Researcher: A tryptophan lies at the floor of a pocket in our target, a peptidylprolyl isomerase. The binder is an antibody Fv, with each chain numbered sequentially rather than by an antibody scheme.

The target sequence is: MGVIREVLSAGDGQNFPKPGDQITMHYTGTLESGAKFDSSRDRNEPFVCNIGVGQLIKGWDEGVPQMSLGERAKLTISSDYGYGARGVPGLIPGGATLIFDVQLLKIN

The starting design is: VH: QVQLVQSGAEVKKPGSSVKVSCKASGYTNLVQISHWVRQAPGQGLEWIGVIRIARGRPAYNQKFKGRATITADKSTSTAYMELSSLRSEDTAVYYCARLFVDIVRMGSGFLVWGQGTLVTVSS VL: QIQLTQSPSSLSASVGDRVTITCSASSSIDLDYWYQQKPGKAPKAWIYKTSNLASGVPSRFSGSGSGTDYTLTISSLQPEDFATYYCQQLNSPPQTFGGGTKVEIK

Computed backbone of the complex, before any changes:
């Protein structure tokens, strides 16, 4: 239950996002079946957001601050840290575990 | 601002087919989930089916399975609904409704309806 | 299939009245939309995710409920509120609508 981070490629080990920081990320989101539901990489446009402030699903707000600058990681996010029993109709079924391949590109 | 534009009204004979189109103007960088709904004169709303524009297989209300075919063209952000073996009770306004979703920002999004396409089935 | 039963199917009311419309589901859901539809027009999203007013919807409208029982309330009915209202669930295919509630001038 929650978010599990598996490092795919190490970051700098020194610079970590703090709550409220603006971050730049690439991500690819899949279901446990492997079905892709979204990817910033397919759009060739990095995702920019403020981390740790409730703008994002809980799995990101808790998982991404553990990543250092430049890190690529796999975040496995249980449904209660994702979209819960409701899901996103037509895209993510209720109760789904989400898998995100994420890379932290920039902090501030 | 996103708008959905549907193809024009059609008059059809029983036993024929109709194909209604629904094109989005504007954003193509969000996940797009296109629903089809119809409304017979004086009646309520009836869901026909759904497709994800980019990669989804269509899903159908069992009532229409075997007669309805929902497809999409990602390059033009256009969804299509074809209904075959038409009968008089298929006379209705056919709507597309499209959900645009920003999945990472809590699944935030918005829902847009097309203007409707009147299909009249008469001999 | 999840059935949505709206009650009443129609009602007559005067400007200024408090109006309550119900939507009952055959199994537990999270209600996705209420729509307002005027004759000859496409439905408009009015309330989403049970209680959130869509942009431009007046504050006299509210939505509430959980589980199987949901309501749309108009605290003081205005002339522009005479329309048909539909509830919708997207939780489980096939997606379904309530049968509608027509609000008419008394």
């Amino acid at each position: 239950m929650g978010v599990i981070r598996e490092v795919l490629s190490a970051g700098d080990g020194q610079n970590f996002p703090k709550p409220g920081d603006q971050i730049t990320m690439h991500y690819t989101g899949t279901l446990e079946s492997g079905a892709k539901f979204d990817s910033s990489r397919d759009r060739n446009e990095p995702f920019v957001c403020n981390i740790g402030v409730g703008q994002l699903i809980k799995g990101w707000d808790e998982g991404v601050p553990q990543m250092s600058l430049g890190e690529r990681a796999k975040l496995t996010i249980s449904s209660d840290y994702g979209y819960g029993a409701r899901g996103v109709p037509g895209l993510i079924p209720g109760g789904a575990t989400l898998i995100f391949d994420v890379q932290l590109l920039k902090i501030n | 601002q996103v708008q959905l534009v549907q193809s024009g009204a059609e008059v059809k004979k029983p036993g024929s087919s109709v194909k209604v189109s629904c094109k989005a103007s504007g954003y193509t960088n969000l996940v797009q989930i296109s629903h089809w709904v119809r409304q017979a004169p004086g009646q309520g709303l009836e869901w026909i089916g759904v497709i994800r524009i980019a990669r989804g297989r269509p899903a159908y209300n069992q009532k229409f399975k075997g007669r309805a075919t929902i497809t999409a063209d990602k390059s033009t952000s256009t969804a299509y609904m074809e209904l075959s073996s038409l009968r008089s009770e298929d006379t209705a306004v056919y709507y597309c409704a499209r959900l645009f979703v920003d999945i990472v920002r809590m699944g935030s999004g918005f829902l847009v309806w097309g203007q409707g396409t009147l299909v009249t089935v008469s001999s | 299939q999840i059935q949505l039963t709206q009650s009443p199917s129609s009602l007559s009311a005067s400007v200024g009245d408090r109006v309550t419309i119900t939507c009952s589901a055959s199994s537990s859901i999270d209600l996705d939309y209420w729509y307002q539809q005027k004759p000859g027009k496409a439905p408009k999203a009015w309330i989403y995710k049970t209680s959130n007013l869509a942009s431009g919807v007046p504050s006299r409208f509210s939505g509430s409920g959980s589980g199987t029982d949901y309501t749309l309330t108009i605290s003081s009915l205005q002339p522009e509120d005479f329309a048909t209202y539909y509830c919708q669930q997207l939780n489980s295919p096939p997606q379904t609508f309530g049968g509608g509630t027509k609000v008419e001038i008394k």

Modeller: Every binding outcome here comes from scoring the interface of a predicted structure, so neither structures nor outcomes are measured. Each variant is compared with the parent, meaning the best design so far.

Researcher: What does VH valine 104 to leucine do in CDR-H3?

Modeller: It ranks about the same, so the parent stays. Neither the starting design nor this variant can be placed reliably on the target, which leaves no contacts to interpret.

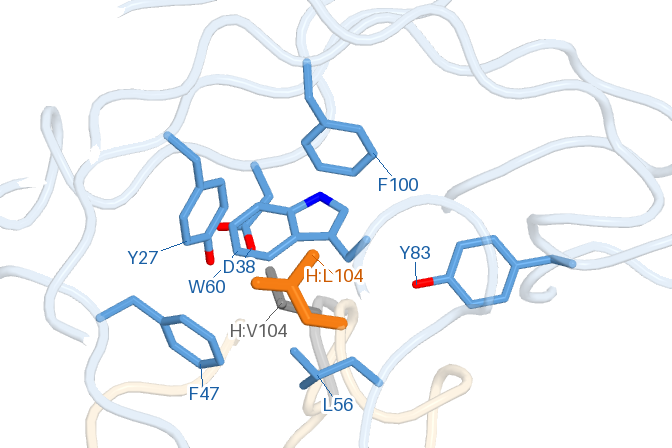
VH valine 104 to leucine, with the old side chain gray, the new one orange, and target residues including Tyr27, Trp60 and Phe100 blue. The close-ups each come from a single predicted structure, whose polar contacts are dashed; only those that persist from model to model count as bonds in the text.

Researcher: What about VH methionine 106 to isoleucine with VL proline 93 to tyrosine?

Modeller: The pair ranks better and becomes the parent. Where the placement was uncertain, VH Ile106 now lies against target Gln55, Leu56 and Ile57, with a hydrogen bond between its backbone and that of Gln55. VL Tyr93, in CDR-L3, only grazes target Gly90. A branched hydrophobic side chain plausibly suits the target's Leu56 and Ile57, but neither edit can be credited alone.

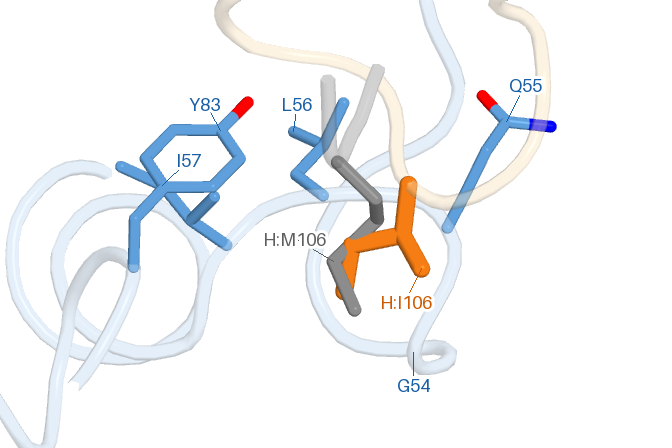
VH methionine 106 to isoleucine, beside target Gln55, Leu56 and Ile57.

Researcher: In CDR-H2, how does VH arginine 55 to tyrosine fare?

Modeller: It is predicted to stabilize the complex, and it carries forward. The arginine has no lasting partner, whereas the tyrosine covers target Lys36, Phe37 and Asp38 and hydrogen-bonds to Asp42 and the Ser39 backbone. A flat ring with a polar tip seems to suit this partly polar surface. VH Ile33 also gains contact with target Gly90 and Leu91, although hydrogen bonds from the VH Asn29 backbone to target Arg43 and from VH Arg52 to the target Phe37 backbone disappear.

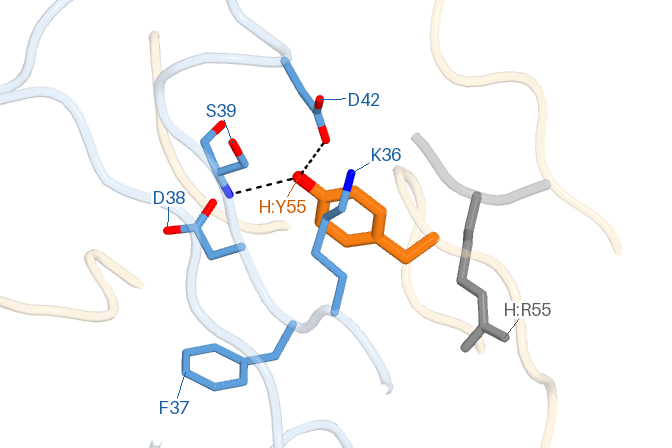
VH arginine 55 to tyrosine, with target Lys36, Phe37, Asp38, Ser39 and Asp42.

Researcher: And VH isoleucine 103 to histidine, in CDR-H3?

Modeller: That ranks far worse. Isoleucine nestles among target Phe37, Asp38, Tyr83, Val88, Leu91 and Ile92. Histidine adds hydrogen bonding to Asp38 but loses Val88 and Ile92, while VL Asp30 and Asn91 lose their packing against target Arg86. The new polar bonds probably cannot repay the poorer fit in a largely hydrophobic hollow.

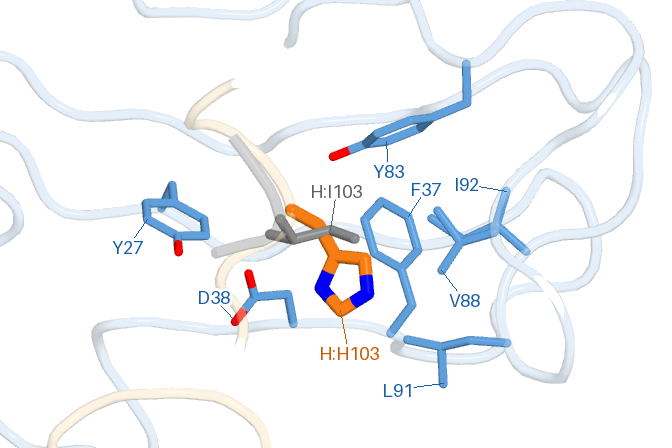
VH isoleucine 103 to histidine, among target Phe37, Asp38, Tyr83, Val88, Leu91 and Ile92.

Researcher: How about VH asparagine 29 to alanine together with VH tyrosine 55 to valine?

Modeller: Affinity is expected to fall sharply. VH Asn29, in CDR-H1, hydrogen-bonds to target Arg43 and touches Glu45, and VH Tyr55 covers the patch around target Phe37. Neither replacement keeps a hold on the target. Both are probably too short, and their side chains cannot hydrogen-bond, but their shares of the loss are inseparable.

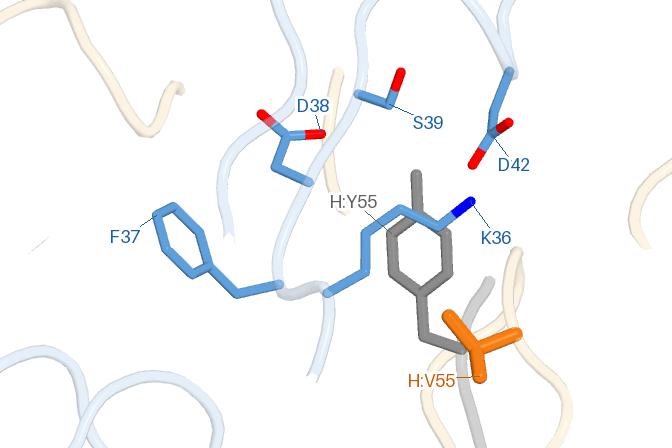
VH tyrosine 55 to valine, near target Lys36, Phe37, Asp38 and Asp42.

Researcher: What does VH valine 104 to leucine do on the current parent?

Modeller: The ranking is essentially unchanged, and valine stays. Both residues sit in the target's aromatic pocket of Tyr27, Phe47, Trp60 and Phe100, bonded backbone to backbone with Ile57. Leucine trades packing against target Leu56 for Ile57, apparently an even exchange here.

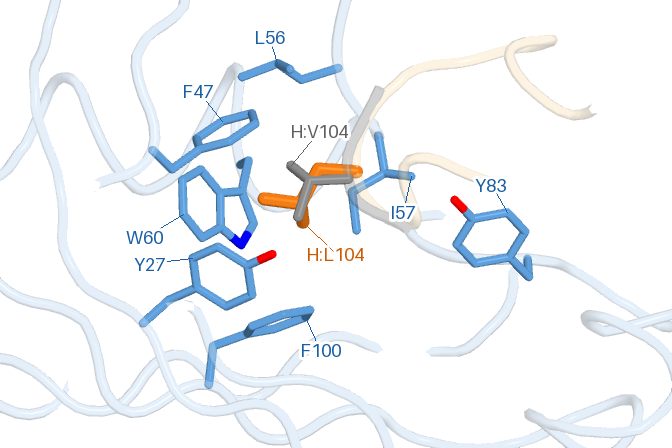
VH valine 104 to leucine, among target Tyr27, Phe47, Leu56, Ile57, Trp60 and Phe100.

Researcher: In CDR-L1, what follows from VL aspartate 32 to serine?

Modeller: It is predicted to diminish binding. The aspartate forms a salt bridge with target Arg86, while the short, neutral serine finds no consistent partner. VL Leu31 picks up contact with that arginine as VL Asn91 loses it, so the missing charge is the likely cost.

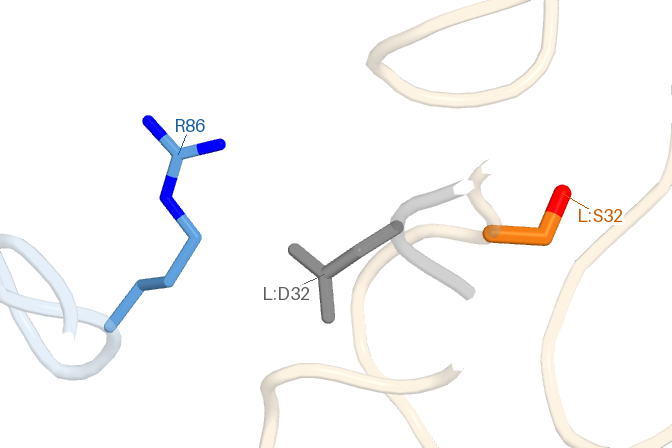
VL aspartate 32 to serine, beside target Arg86.

Researcher: And VH isoleucine 33 to tyrosine with VL asparagine 91 to glutamine?

Modeller: This variant ranks far lower. In the parent, VH Ile33 in CDR-H1 rests against target Gly90 and Leu91, and VL Asn91 in CDR-L3 against target Arg86. With both enlarged, the Fv has no dependable placement. Crowding of that target loop is possible, but there are no contacts to confirm it or to single out either edit.

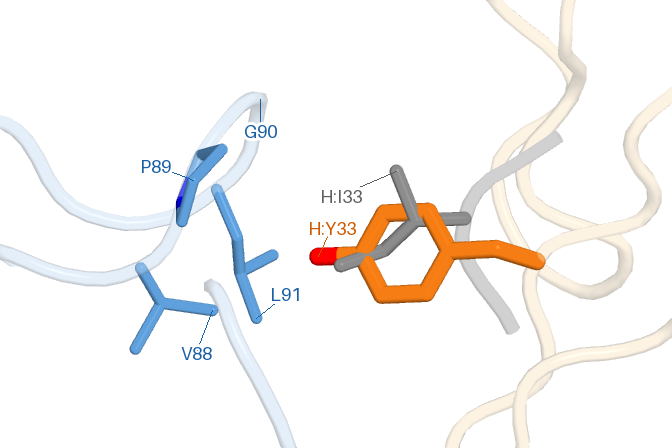
VH isoleucine 33 to tyrosine, with target Val88, Pro89, Gly90 and Leu91.

Researcher: What about VL glutamine 95 to phenylalanine, in CDR-L3?

Modeller: It is expected to enhance affinity greatly, and it joins the parent. Glutamine only brushes target Pro89, whereas phenylalanine settles against it. Aromatic faces pair well with proline rings, which likely explains the gain. Nearby, the VL Leu90 backbone gains a hydrogen bond to target Arg86 as VL Asn91 loosens its contact there.

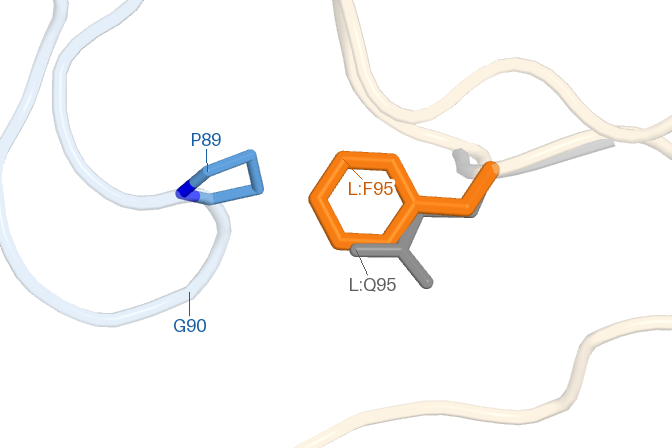
VL glutamine 95 to phenylalanine, beside target Pro89 and Gly90.

Researcher: How does VH valine 104 to leucine compare with this parent?

Modeller: Here it ranks higher and is kept. Leucine again occupies the aromatic pocket and exchanges target Leu56 for Ile57. VH Val50 gains contact with target Gly90, while VH Ile103 loses target Val88 and Ile92. The larger side chain may fill the pocket better in this setting, but the same edit is neutral on earlier parents, and the contacts do not explain the difference.

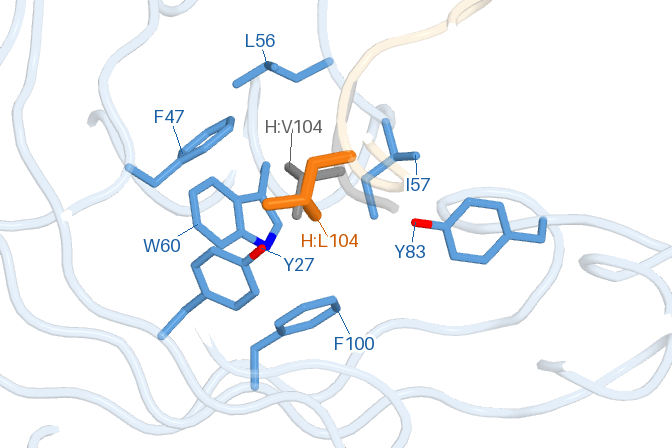
VH valine 104 to leucine, surrounded by target Tyr27, Phe47, Ile57, Trp60 and Phe100.

Researcher: What happens with VL asparagine 91 to tyrosine?

Modeller: The edit is predicted to destabilize the complex. Asparagine makes only glancing contact with target Arg86, and tyrosine makes none that persists. The VL Leu90 hydrogen bond to that arginine also goes, as does the VH Val50 contact with target Gly90, suggesting that the bulky ring disturbs the surrounding fit.

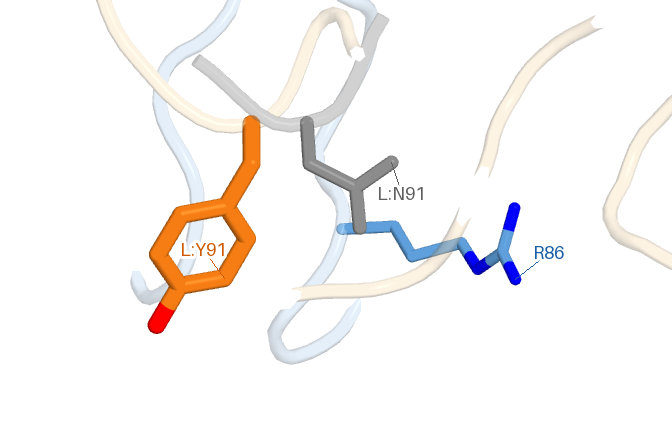
VL asparagine 91 to tyrosine, near target Arg86.

Researcher: And VL aspartate 32 to glycine?

Modeller: It ranks far worse. The salt bridge to target Arg86 vanishes, though VL Leu31 again picks up contact there. Hydrogen bonds from VL Leu90 to that arginine and from VH Arg52 to the target Gly90 backbone are lost too. Serine and glycine both point to a need for negative charge, and glycine may additionally loosen the loop.

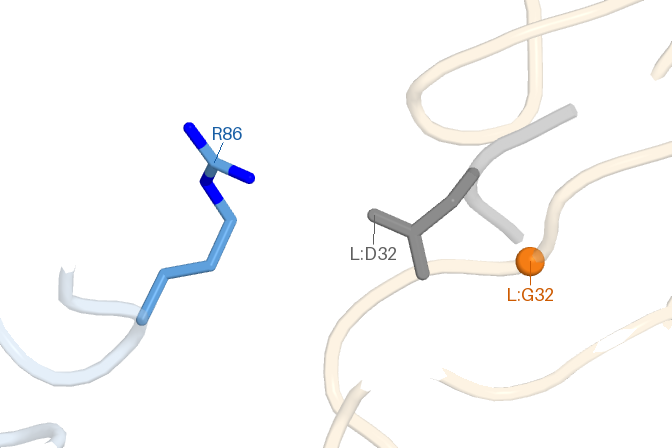
VL aspartate 32 to glycine, beside target Arg86.

Researcher: What of VH arginine 52 to aspartate plus VL phenylalanine 95 to tyrosine?

Modeller: Together they are predicted to boost binding, and both carry forward. In CDR-H2, VH Asp52 still touches target Leu91 but lacks the arginine's hydrogen bond to the Gly90 backbone. VL Tyr95 now bonds to that backbone while keeping its ring against target Pro89, and VH Ile103 regains target Val88. The hydroxyl seems to take over the arginine's role, though neither edit is isolated.

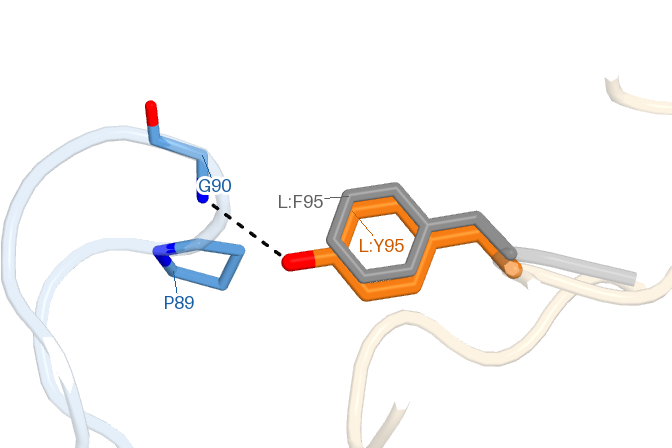
VL phenylalanine 95 to tyrosine, with target Pro89 and Gly90.

Researcher: Also in CDR-H2, how does VH arginine 57 to asparagine do?

Modeller: It ranks level with the parent, which stays. Arginine hydrogen-bonds to the target Lys36 backbone, and the shorter asparagine loses touch with the target. That bond apparently contributes little.

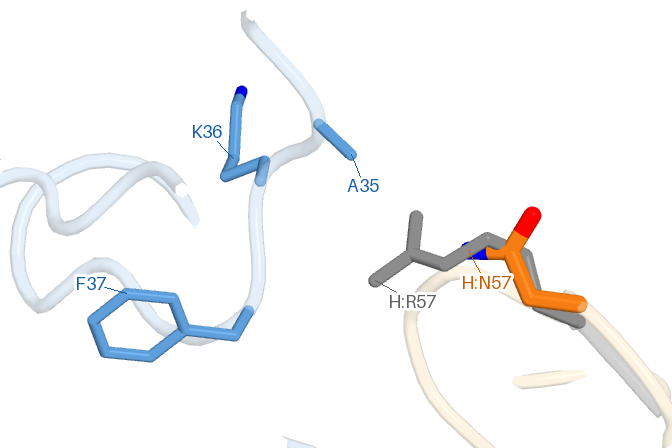
VH arginine 57 to asparagine, near target Ala35, Lys36 and Phe37.

Researcher: And VH asparagine 29 to methionine with VH isoleucine 106 to asparagine?

Modeller: They are expected to reduce affinity. VH Met29 still touches target Glu45 but loses the hydrogen bond to it and the contact with Arg43. VH Asn106 merely skims target Gln55, Leu56 and Ile57, without isoleucine's snug fit or backbone bond. Lost hydrophobic packing is a plausible cause, but either edit could contribute.

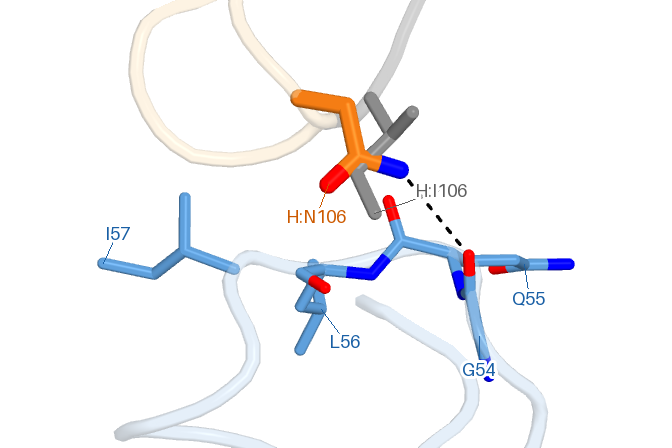
VH isoleucine 106 to asparagine, beside target Gly54, Gln55, Leu56 and Ile57.

Researcher: What does VH asparagine 29 to aspartate do alone?

Modeller: Predicted binding hardly moves, so asparagine stays. Aspartate gives up the hydrogen bond to target Glu45 and puts a like charge near it, while its backbone bonds to target Arg43. These effects may roughly cancel.

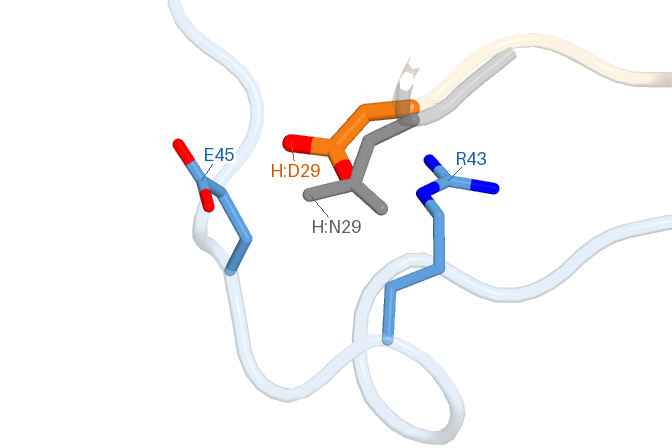
VH asparagine 29 to aspartate, with target Arg43 and Glu45.

Researcher: In CDR-H3, how about VH arginine 105 to glycine?

Modeller: That ranks lower. Arginine lies along target Phe47 and hydrogen-bonds to Gln55 and the Val48 backbone, whereas glycine only brushes target Gln55 and Leu56. VH Ile103 and Leu104 also lose packing against target Tyr83 and Ile57, respectively, so the long side chain probably helps seat the whole loop.

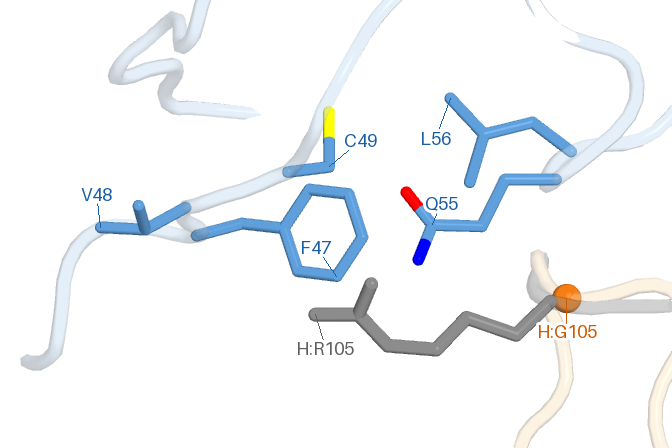
VH arginine 105 to glycine, near target Phe47, Val48, Gln55 and Leu56.

Researcher: And VH aspartate 52 to proline?

Modeller: The two rank about equally, and aspartate stays. Proline keeps the contact with target Leu91, although VH Ile33 loses target Gly90. The negative charge therefore seems dispensable here.

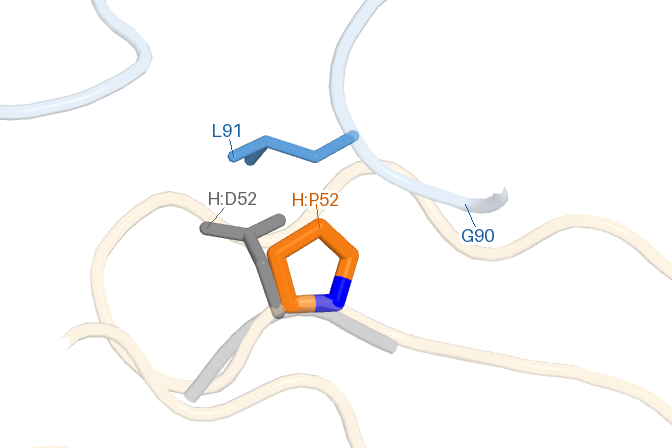
VH aspartate 52 to proline, beside target Gly90 and Leu91.

Researcher: Which design ranks best overall?

Modeller: The one carrying VH Asp52, Tyr55, Leu104 and Ile106 with VL Tyr93 and Tyr95. It ranks far better than the start, and its interface is predicted with confidence.

Its sequence is: VH: QVQLVQSGAEVKKPGSSVKVSCKASGYTNLVQISHWVRQAPGQGLEWIGVIDIAYGRPAYNQKFKGRATITADKSTSTAYMELSSLRSEDTAVYYCARLFVDILRIGSGFLVWGQGTLVTVSS VL: QIQLTQSPSSLSASVGDRVTITCSASSSIDLDYWYQQKPGKAPKAWIYKTSNLASGVPSRFSGSGSGTDYTLTISSLQPEDFATYYCQQLNSYPYTFGGGTKVEIK

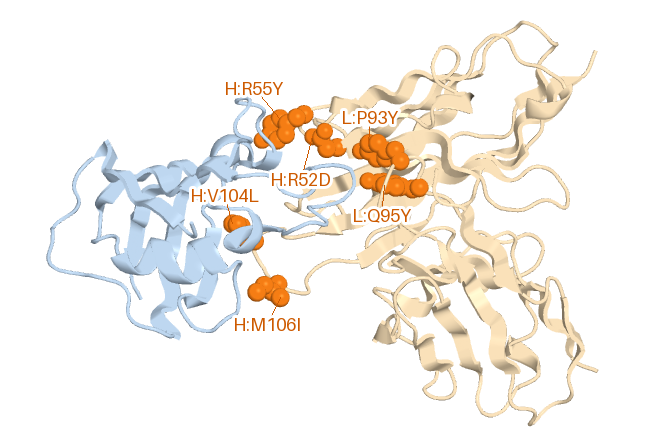
The whole final complex, with the target pale blue, the binder pale orange, and side chains that differ from the start as orange spheres.

Researcher: What does this target want from a binder?

Modeller: The predictions favor a CDR-H3 that puts aliphatic side chains in and around the pocket. That means isoleucine at VH 103, leucine at VH 104, where it matches or beats valine, and probably isoleucine at VH 106, with backbone bonds to target Gln55, Ile57 and Tyr83. VH Arg105 adds reach and hydrogen bonding at the rim.

Around that core, they favor tyrosine at VH 55 over the target Phe37 patch, an aromatic ring at VL 95 against target Pro89, and aspartate at VL 32 facing target Arg86. VH 29, 52 and 57 each tolerate a substitution.

They disfavor histidine at VH 103, glycine at VH 105, loss of the charge at VL 32 and a bulky ring at VL 91. Paired edits also caution, less conclusively, against enlarging VH 33, shrinking VH 55 or making VH 106 polar.